A nanobody against a polyketide cyclase family protein

Our target is an Actinomycetes protein, or possibly one domain of it, from the polyketide cyclase / dehydrase and lipid transport family. The site we are looking at is a largely nonpolar surface made of strands, loops and a stretch of helix.

Here is the target: MAHVDVSQEIGANQEDTWKVFSDLNSFEKWLTIHDKWYGEPPTDLTVGSTFTEQATIMGMSNKIDWVVEEFNAPSNMKISGKGLAGAQITFDLSVDPVSDTTSTASIVADFTGQMVVGAIGAAIERASDKECKASLEKLNELVS

And here is the starting nanobody: EVQLVESGGGLVQAGGSLRLSCVASGIDIGDTLMAWYRQPPGNERDWVATIYESEVLNADSVKGRFTVSRDNAKNTLYLQMNSLEPEDTATYYCWDNENEIWGQGTLVTVSS

Every structure and outcome you will meet is a computed prediction, with nothing measured at the bench. Numbering runs sequentially along each chain, without an antibody scheme.

On one side of the site, the binder's Leu33, Trp95 and Asn97 gather around target Met58. From the binder's framework, Tyr37 hydrogen bonds to the backbone of target Gly59 and Met60, Trp47 covers Met60, Leu84 and Ala85, and Glu44 forms a salt bridge with Lys36. On the other side, the binder's CDR2 loop meets target Met115 and Gly118, along with Ala119, Ile120 and Ala123 in the helix.

Each variant is made from the running best. Throughout, replaced residues are the binder's, and the residues they touch are the target's.

We begin with leucine 33 to valine, glutamate 55 to valine and tryptophan 95 to leucine. Leu33 touches Met58, while Trp95 covers Met58 and Gly59 and bonds to the Met58 backbone. Glu55 lies along Gly118 to Ile120, hydrogen bonding to the backbone of Ala119 and Ile120. The variant comes out behind in the prediction. It has no reliable placement on the target, but a valine side chain cannot make glutamate's hydrogen bonds, which may contribute.

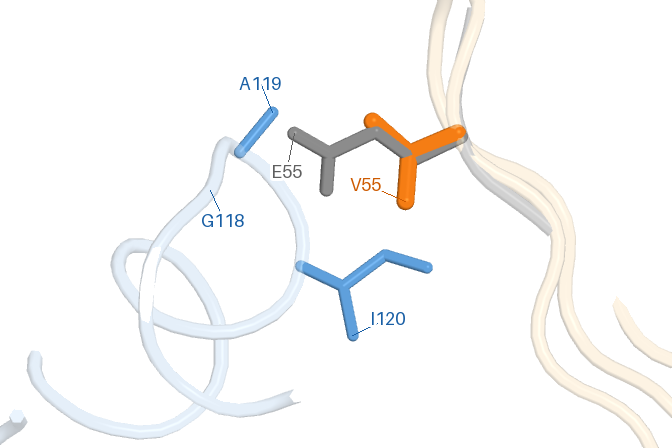
Glutamate 55 to valine, overlaid on the earlier pose, with the old side chain gray, the new one orange, and target Gly118, Ala119 and Ile120 blue. The close-ups each come from a single predicted structure, whose polar contacts are dashed; some don't hold up in repeat predictions, and the text doesn't count them.

Next come glutamate 53 to valine, glutamate 55 to leucine and asparagine 97 to tyrosine. Glu53 rests against Ala119, Glu55 holds the helix backbone, and Asn97 touches Met58. This is a predicted loss. The new contacts are uncertain, though again position 55 gives up a hydrogen bond acceptor.

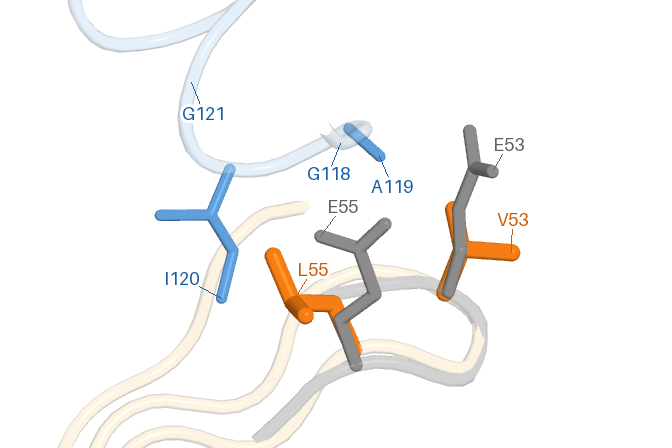
Glutamate 55 to leucine and glutamate 53 to valine, overlaid on the earlier pose beside target Ala119 and Ile120.

Now take threonine 50 to isoleucine, glutamate 55 to tyrosine and leucine 57 to phenylalanine. Thr50 grazes Met60 and Ile120, Glu55 bonds to the helix, and Leu57 sits against Met115 and Ile120. The variant is predicted to bind worse. Its position is unresolved, so crowding by three larger side chains is only a guess.

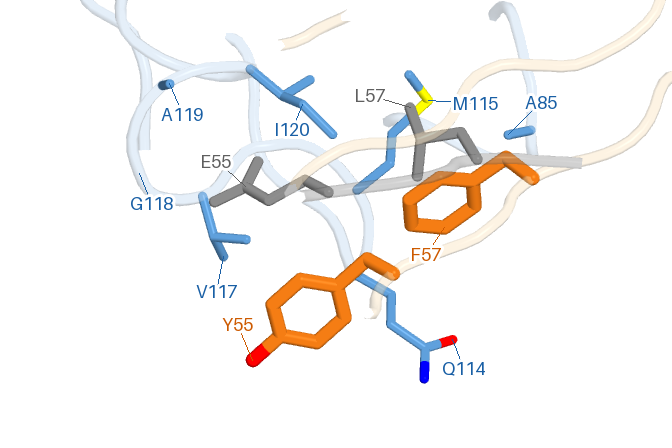
Leucine 57 to phenylalanine and glutamate 55 to tyrosine, near target Met115, Ala119 and Ile120.

Another variant combines leucine 33 to isoleucine, tyrosine 52 to aspartate and leucine 57 to valine. Leu33 meets Met58, Tyr52 spans Ala119, Ile120 and Ala123, and Leu57 meets Met115 and Ile120. The prediction puts it behind, with no dependable structure. A charge against the nonpolar helix face could be costly.

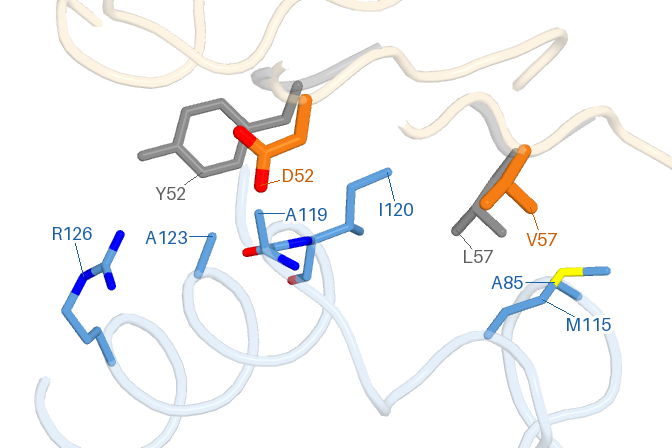
Tyrosine 52 to aspartate and leucine 57 to valine, overlaid on the earlier pose near target Met115, Ile120 and Ala123.

Consider tyrosine 52 to phenylalanine, leucine 57 to proline and asparagine 97 to tyrosine. The old residues touch the helix face, Met115 with Ile120, and Met58, respectively. We get a predicted loss. The contacts cannot be read, but proline restricts the backbone and might distort CDR2.

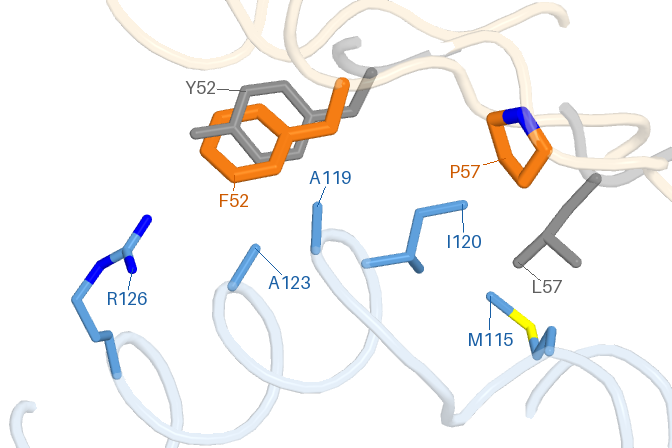
Tyrosine 52 to phenylalanine and leucine 57 to proline, with target Met115, Ile120 and Ala123.

What about tyrosine 52 to glutamine, glutamate 55 to methionine and tryptophan 95 to phenylalanine? Tyr52 and Glu55 hold the helix, and Trp95 holds Met58 and Gly59. This variant is predicted to bind worse and finds no clear placement. Disturbing both sides of the site together may be too much.

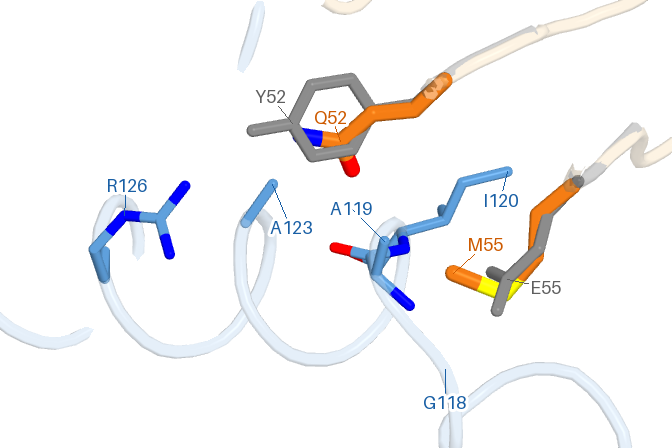
Tyrosine 52 to glutamine and glutamate 55 to methionine, overlaid on the earlier pose by target Ala119, Ile120 and Ala123.

Within CDR2, we have tyrosine 52 to methionine, glutamate 55 to arginine and leucine 57 to isoleucine. All three old residues touch Ile120. The combination comes out behind in the prediction. Its geometry is uncertain, but arginine donates hydrogen bonds and probably suits the backbone NH groups here poorly.

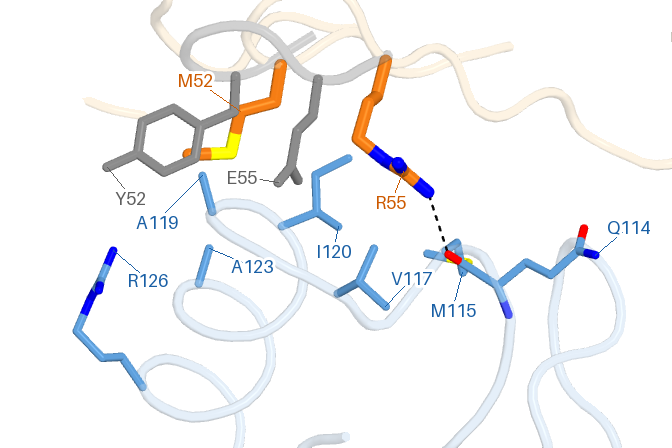
Glutamate 55 to arginine and tyrosine 52 to methionine, near target Ala119, Ile120 and Arg126.

Then come leucine 33 to alanine, leucine 57 to valine and asparagine 97 to histidine. Leu33 and Asn97 share Met58, while Leu57 reaches Met115 and Ile120. The result is a predicted loss, without trustworthy contacts. Shortening both leucines plausibly leaves less nonpolar surface buried.

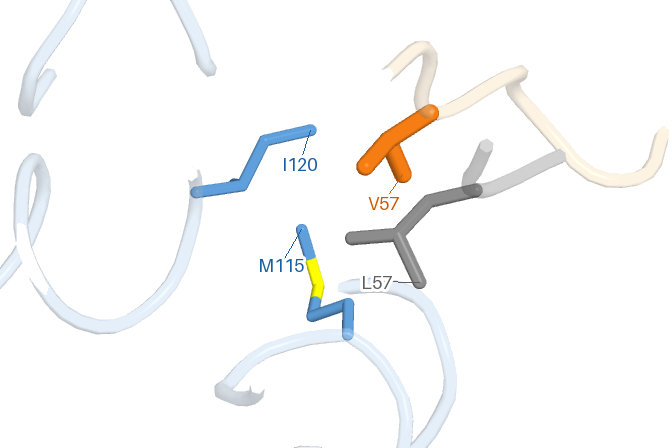
Leucine 57 to valine, beside target Met115 and Ile120.

We turn to threonine 50 to lysine, tyrosine 52 to asparagine and leucine 57 to tyrosine. The old residues all border Ile120, Thr50 only lightly. Here the predicted loss is large. No placement is secure, though lysine's charge near Met60 and Ile120 is one suspect.

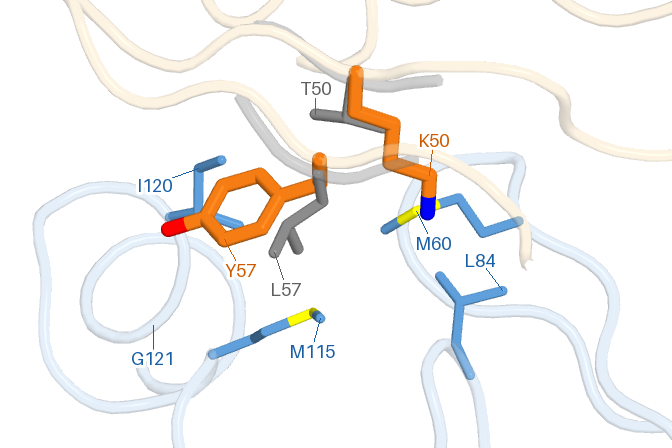
Leucine 57 to tyrosine and threonine 50 to lysine, overlaid on the earlier pose with target Met60, Met115 and Ile120.

Suppose we make threonine 50 to leucine, tyrosine 52 to phenylalanine and valine 56 to methionine. Thr50 brushes Met60 and Ile120, Tyr52 covers the helix, and Val56 just reaches Ile120. This is predicted to bind worse. The structure is too uncertain to say why.

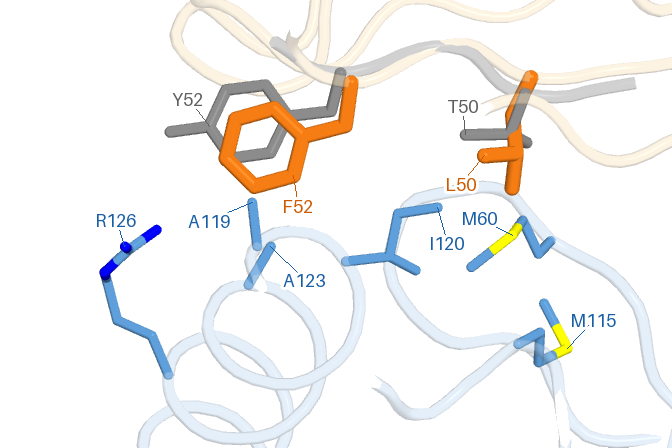
Tyrosine 52 to phenylalanine and threonine 50 to leucine, near target Met60, Ile120 and Ala123.

Now consider glycine 30 to glutamate, leucine 33 to tyrosine and asparagine 97 to tyrosine. Gly30 has no lasting contact, and the other two touch Met58. The variant comes out ahead in the prediction, so all three replacements enter the running best. Both tyrosines lie against Met58, Tyr33 also reaches Ala123, and Glu30 stays free. Binder Tyr52 gains a hydrogen bond to target Arg126, while Trp95 loses its backbone bond, Tyr37 its packing against Met60, and Glu53 most of its contact with Ala119. The rings probably suit methionine's polarizable side chain, but no single replacement can take the credit.

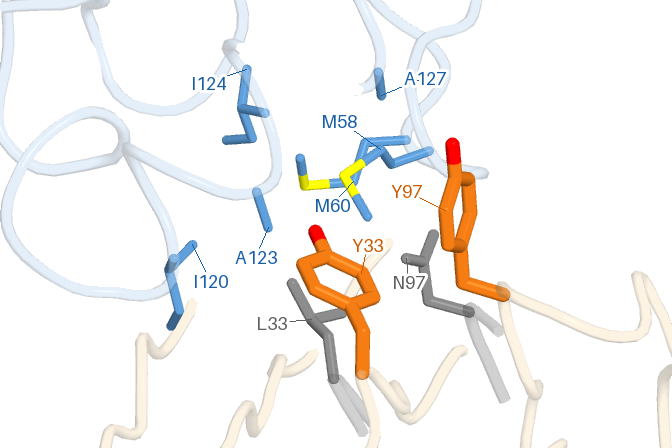
Leucine 33 to tyrosine and asparagine 97 to tyrosine, with target Met58, Met60 and Ala123.

On that background come tyrosine 33 to phenylalanine, tyrosine 52 to leucine and glutamate 53 to glycine. Tyr33 bridges Met58 and Ala123, Tyr52 covers the helix and bonds to Arg126, and Glu53 skims Ala119. We see a predicted loss. Phe33 keeps both partners and adds Met60, Leu52 retains only Ala119 and Ile120, and Gly53 has no steady partner. The missing hydroxyl at 33 or a looser CDR2 might be responsible.

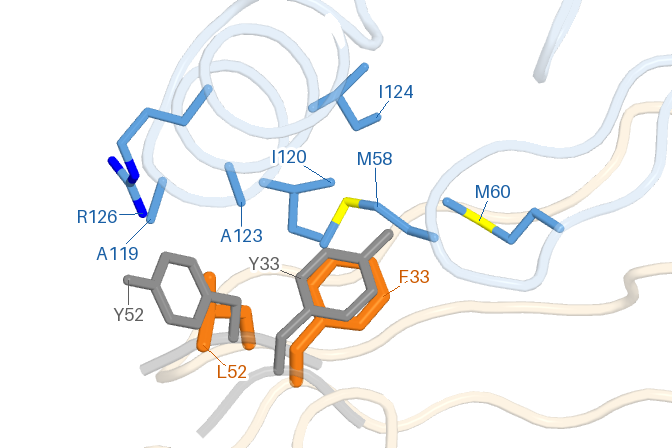
Tyrosine 33 to phenylalanine and tyrosine 52 to leucine, near target Met58, Met60, Ile120 and Arg126.

Next are threonine 50 to leucine, leucine 57 to glycine and tyrosine 97 to leucine. Thr50 lightly meets Met60 and Ile120, Leu57 touches Met115, and Tyr97 touches Met58. The variant falls far behind in the prediction, its placement unresolved. Removing the side chain at 57 and the ring at 97 could weaken both sides of the interface.

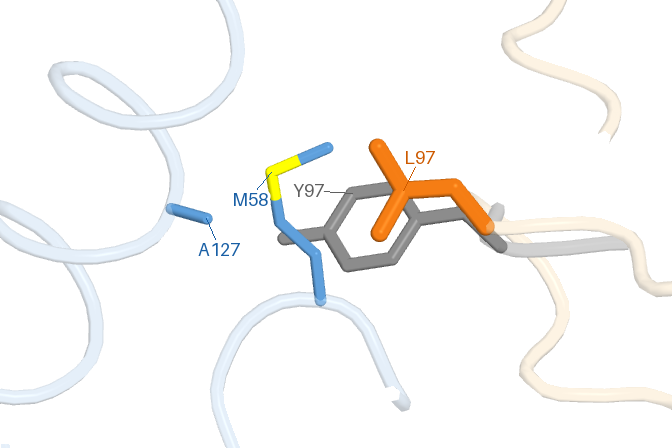
Tyrosine 97 to leucine, with target Met58 and Ala127.

Take tyrosine 52 to leucine, glutamate 55 to aspartate and valine 56 to threonine. Tyr52 reaches along the helix to Arg126, Glu55 bonds to the Ala119 and Ile120 backbone, and Val56 grazes Ile120. This is a predicted gain, and it becomes the running best. Leu52 touches Ala119 and Ile120, Asp55 bonds to the Ala119 backbone and rests against Ile120, and Thr56 remains marginal. Binder Asp60 gains a bond to the target's Ala85 backbone, while Tyr33 leaves Ala123 and the Glu44 salt bridge disappears. Perhaps the shorter acid lets the loop settle differently while still accepting a hydrogen bond. Leu52 has now appeared in both a loss and a gain, so its companions matter.

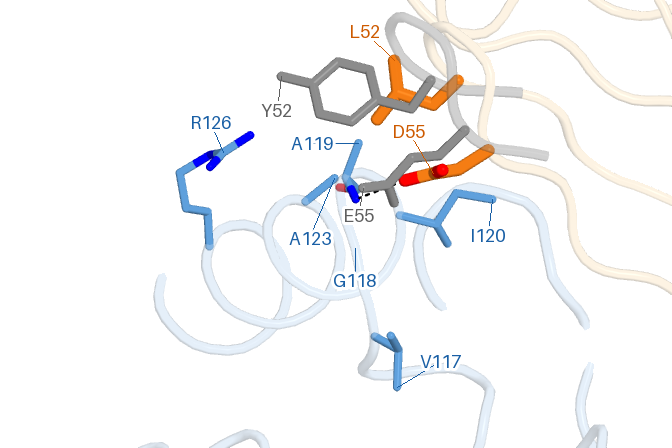
Glutamate 55 to aspartate and tyrosine 52 to leucine, beside target Ala119, Ile120 and Arg126.

From there we try aspartate 55 to asparagine, leucine 57 to tryptophan and tryptophan 95 to tyrosine. Asp55 holds the Ala119 backbone, Leu57 now sits among Leu84, Met115 and Ile120, and Trp95 covers Met58 and Gly59. The variant is predicted to bind far worse. We have no reliable contacts, but tryptophan may be too bulky at 57, and position 55 loses its charge.

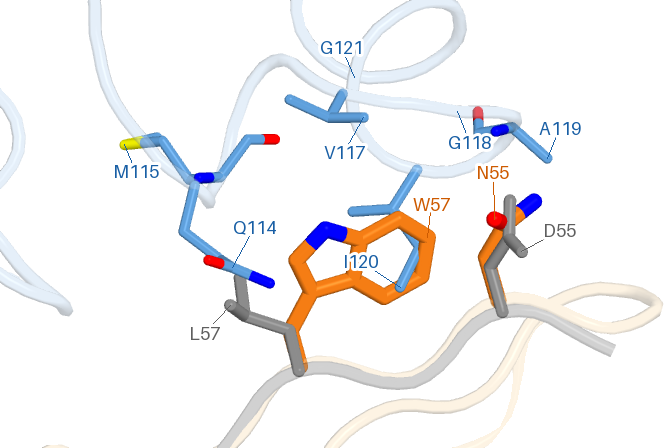
Leucine 57 to tryptophan and aspartate 55 to asparagine, overlaid on the earlier pose near target Met115, Ala119 and Ile120.

Another combination is leucine 52 to methionine, aspartate 55 to tyrosine and leucine 57 to asparagine. Leu52 and Asp55 share Ala119 and Ile120, and Leu57 occupies its nonpolar patch. A large predicted loss follows. With the placement in doubt, we can only infer that giving up the acid and making 57 polar is a poor match.

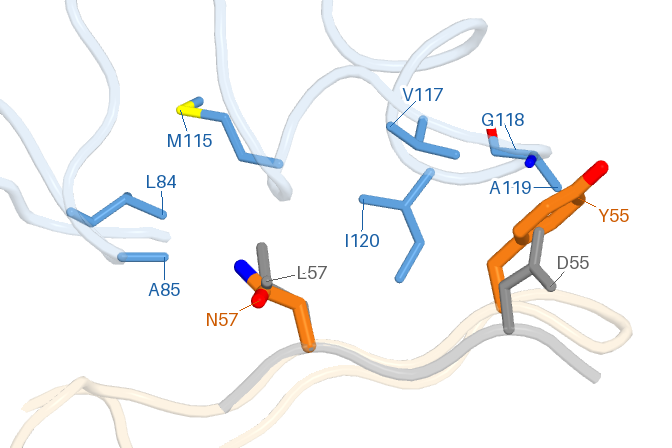
Leucine 57 to asparagine and aspartate 55 to tyrosine, overlaid on the earlier pose with target Leu84, Met115 and Ile120.

At the rim we have glutamate 53 to glycine, serine 54 to glutamate and asparagine 58 to tyrosine. Only Glu53 has a steady partner, Ala119. This comes out behind in the prediction. Gly53 and Glu54 make no lasting contact, Tyr58 merely brushes Ala85, and binder Asp60 loses its bond there. Both variants with glycine at 53 have lost ground, possibly through added flexibility.

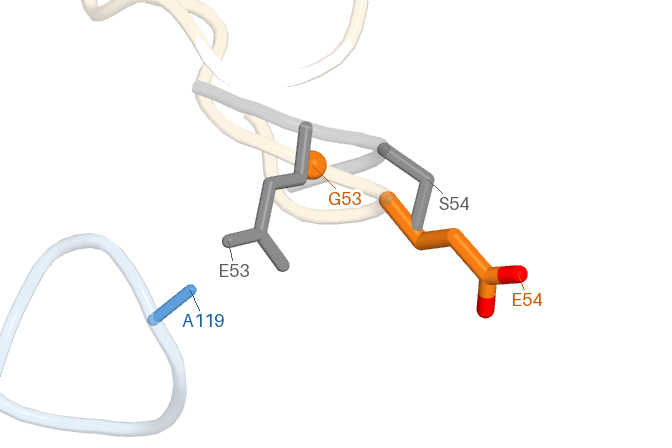
Glutamate 53 to glycine and serine 54 to glutamate, near target Ala119.

Now take leucine 57 to isoleucine, tryptophan 95 to alanine and glutamate 100 to aspartate. Leu57 touches Leu84, Met115 and Ile120, Trp95 covers Met58 and Gly59, and Glu100 has no regular partner. The variant is predicted to bind better, and all three replacements are kept. Ile57 adds Ala85 to its contacts, while Ala95 and Asp100 have no steady ones. Binder Tyr97 now lies against target Gly59 and bonds to its backbone, and Asp55 reaches Gly118. Binder Tyr37 loses its packing against Gly59, and Asp60 its bond to Ala85. Removing the tryptophan may make room for Tyr97, though the fit of Ile57 could matter as much.

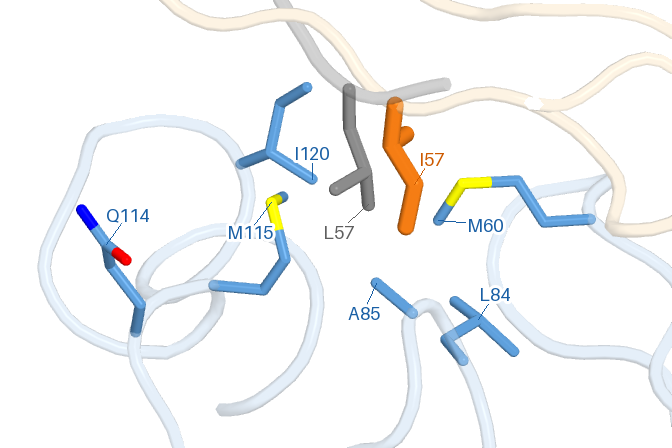
Leucine 57 to isoleucine, among target Leu84, Ala85, Met115 and Ile120.

That variant is the best overall. Its interface is confidently modelled, and it comes out far ahead of the start in the prediction. It carries Glu30, Tyr33, Leu52, Asp55, Thr56, Ile57, Ala95, Tyr97 and Asp100.

Here is its sequence: EVQLVESGGGLVQAGGSLRLSCVASGIDIEDTYMAWYRQPPGNERDWVATILESDTINADSVKGRFTVSRDNAKNTLYLQMNSLEPEDTATYYCADYENDIWGQGTLVTVSS

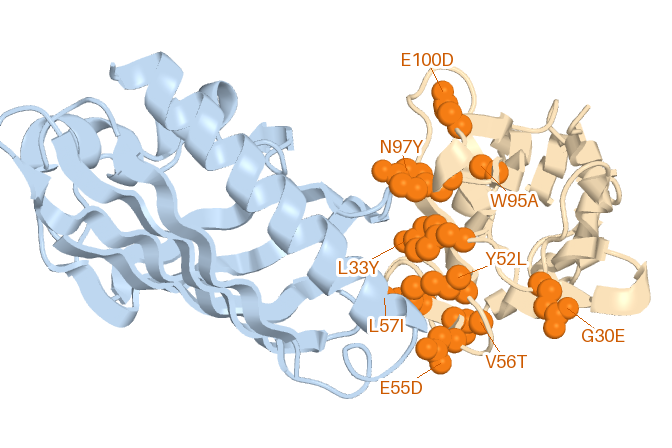
The whole final complex, with the target pale blue, the binder pale orange, and side chains that differ from the start as orange spheres.

So what does this target want? Because replacements always come in groups, we are reading patterns. Around target Met58 and Gly59, the predictions favor tyrosines at binder positions 33 and 97, which offer both packing and hydrogen bonds to the backbone. In that setting, position 95 can be small. The binder's Tyr37, Trp47, Thr50 and Glu98 complete the cover over target Met58 to Met60.

At the helix, the predictions favor an acid at binder position 55 to accept a backbone hydrogen bond from Ala119, a nonpolar surface such as leucine at 52, and glutamate retained at 53. Position 57 does best with isoleucine or leucine against target Leu84, Met115 and Ile120. The combinations they disfavor remove the acid at 55, enlarge Thr50, put glycine at 53 or a small polar residue at 52, or make 57 smaller, polar or aromatic.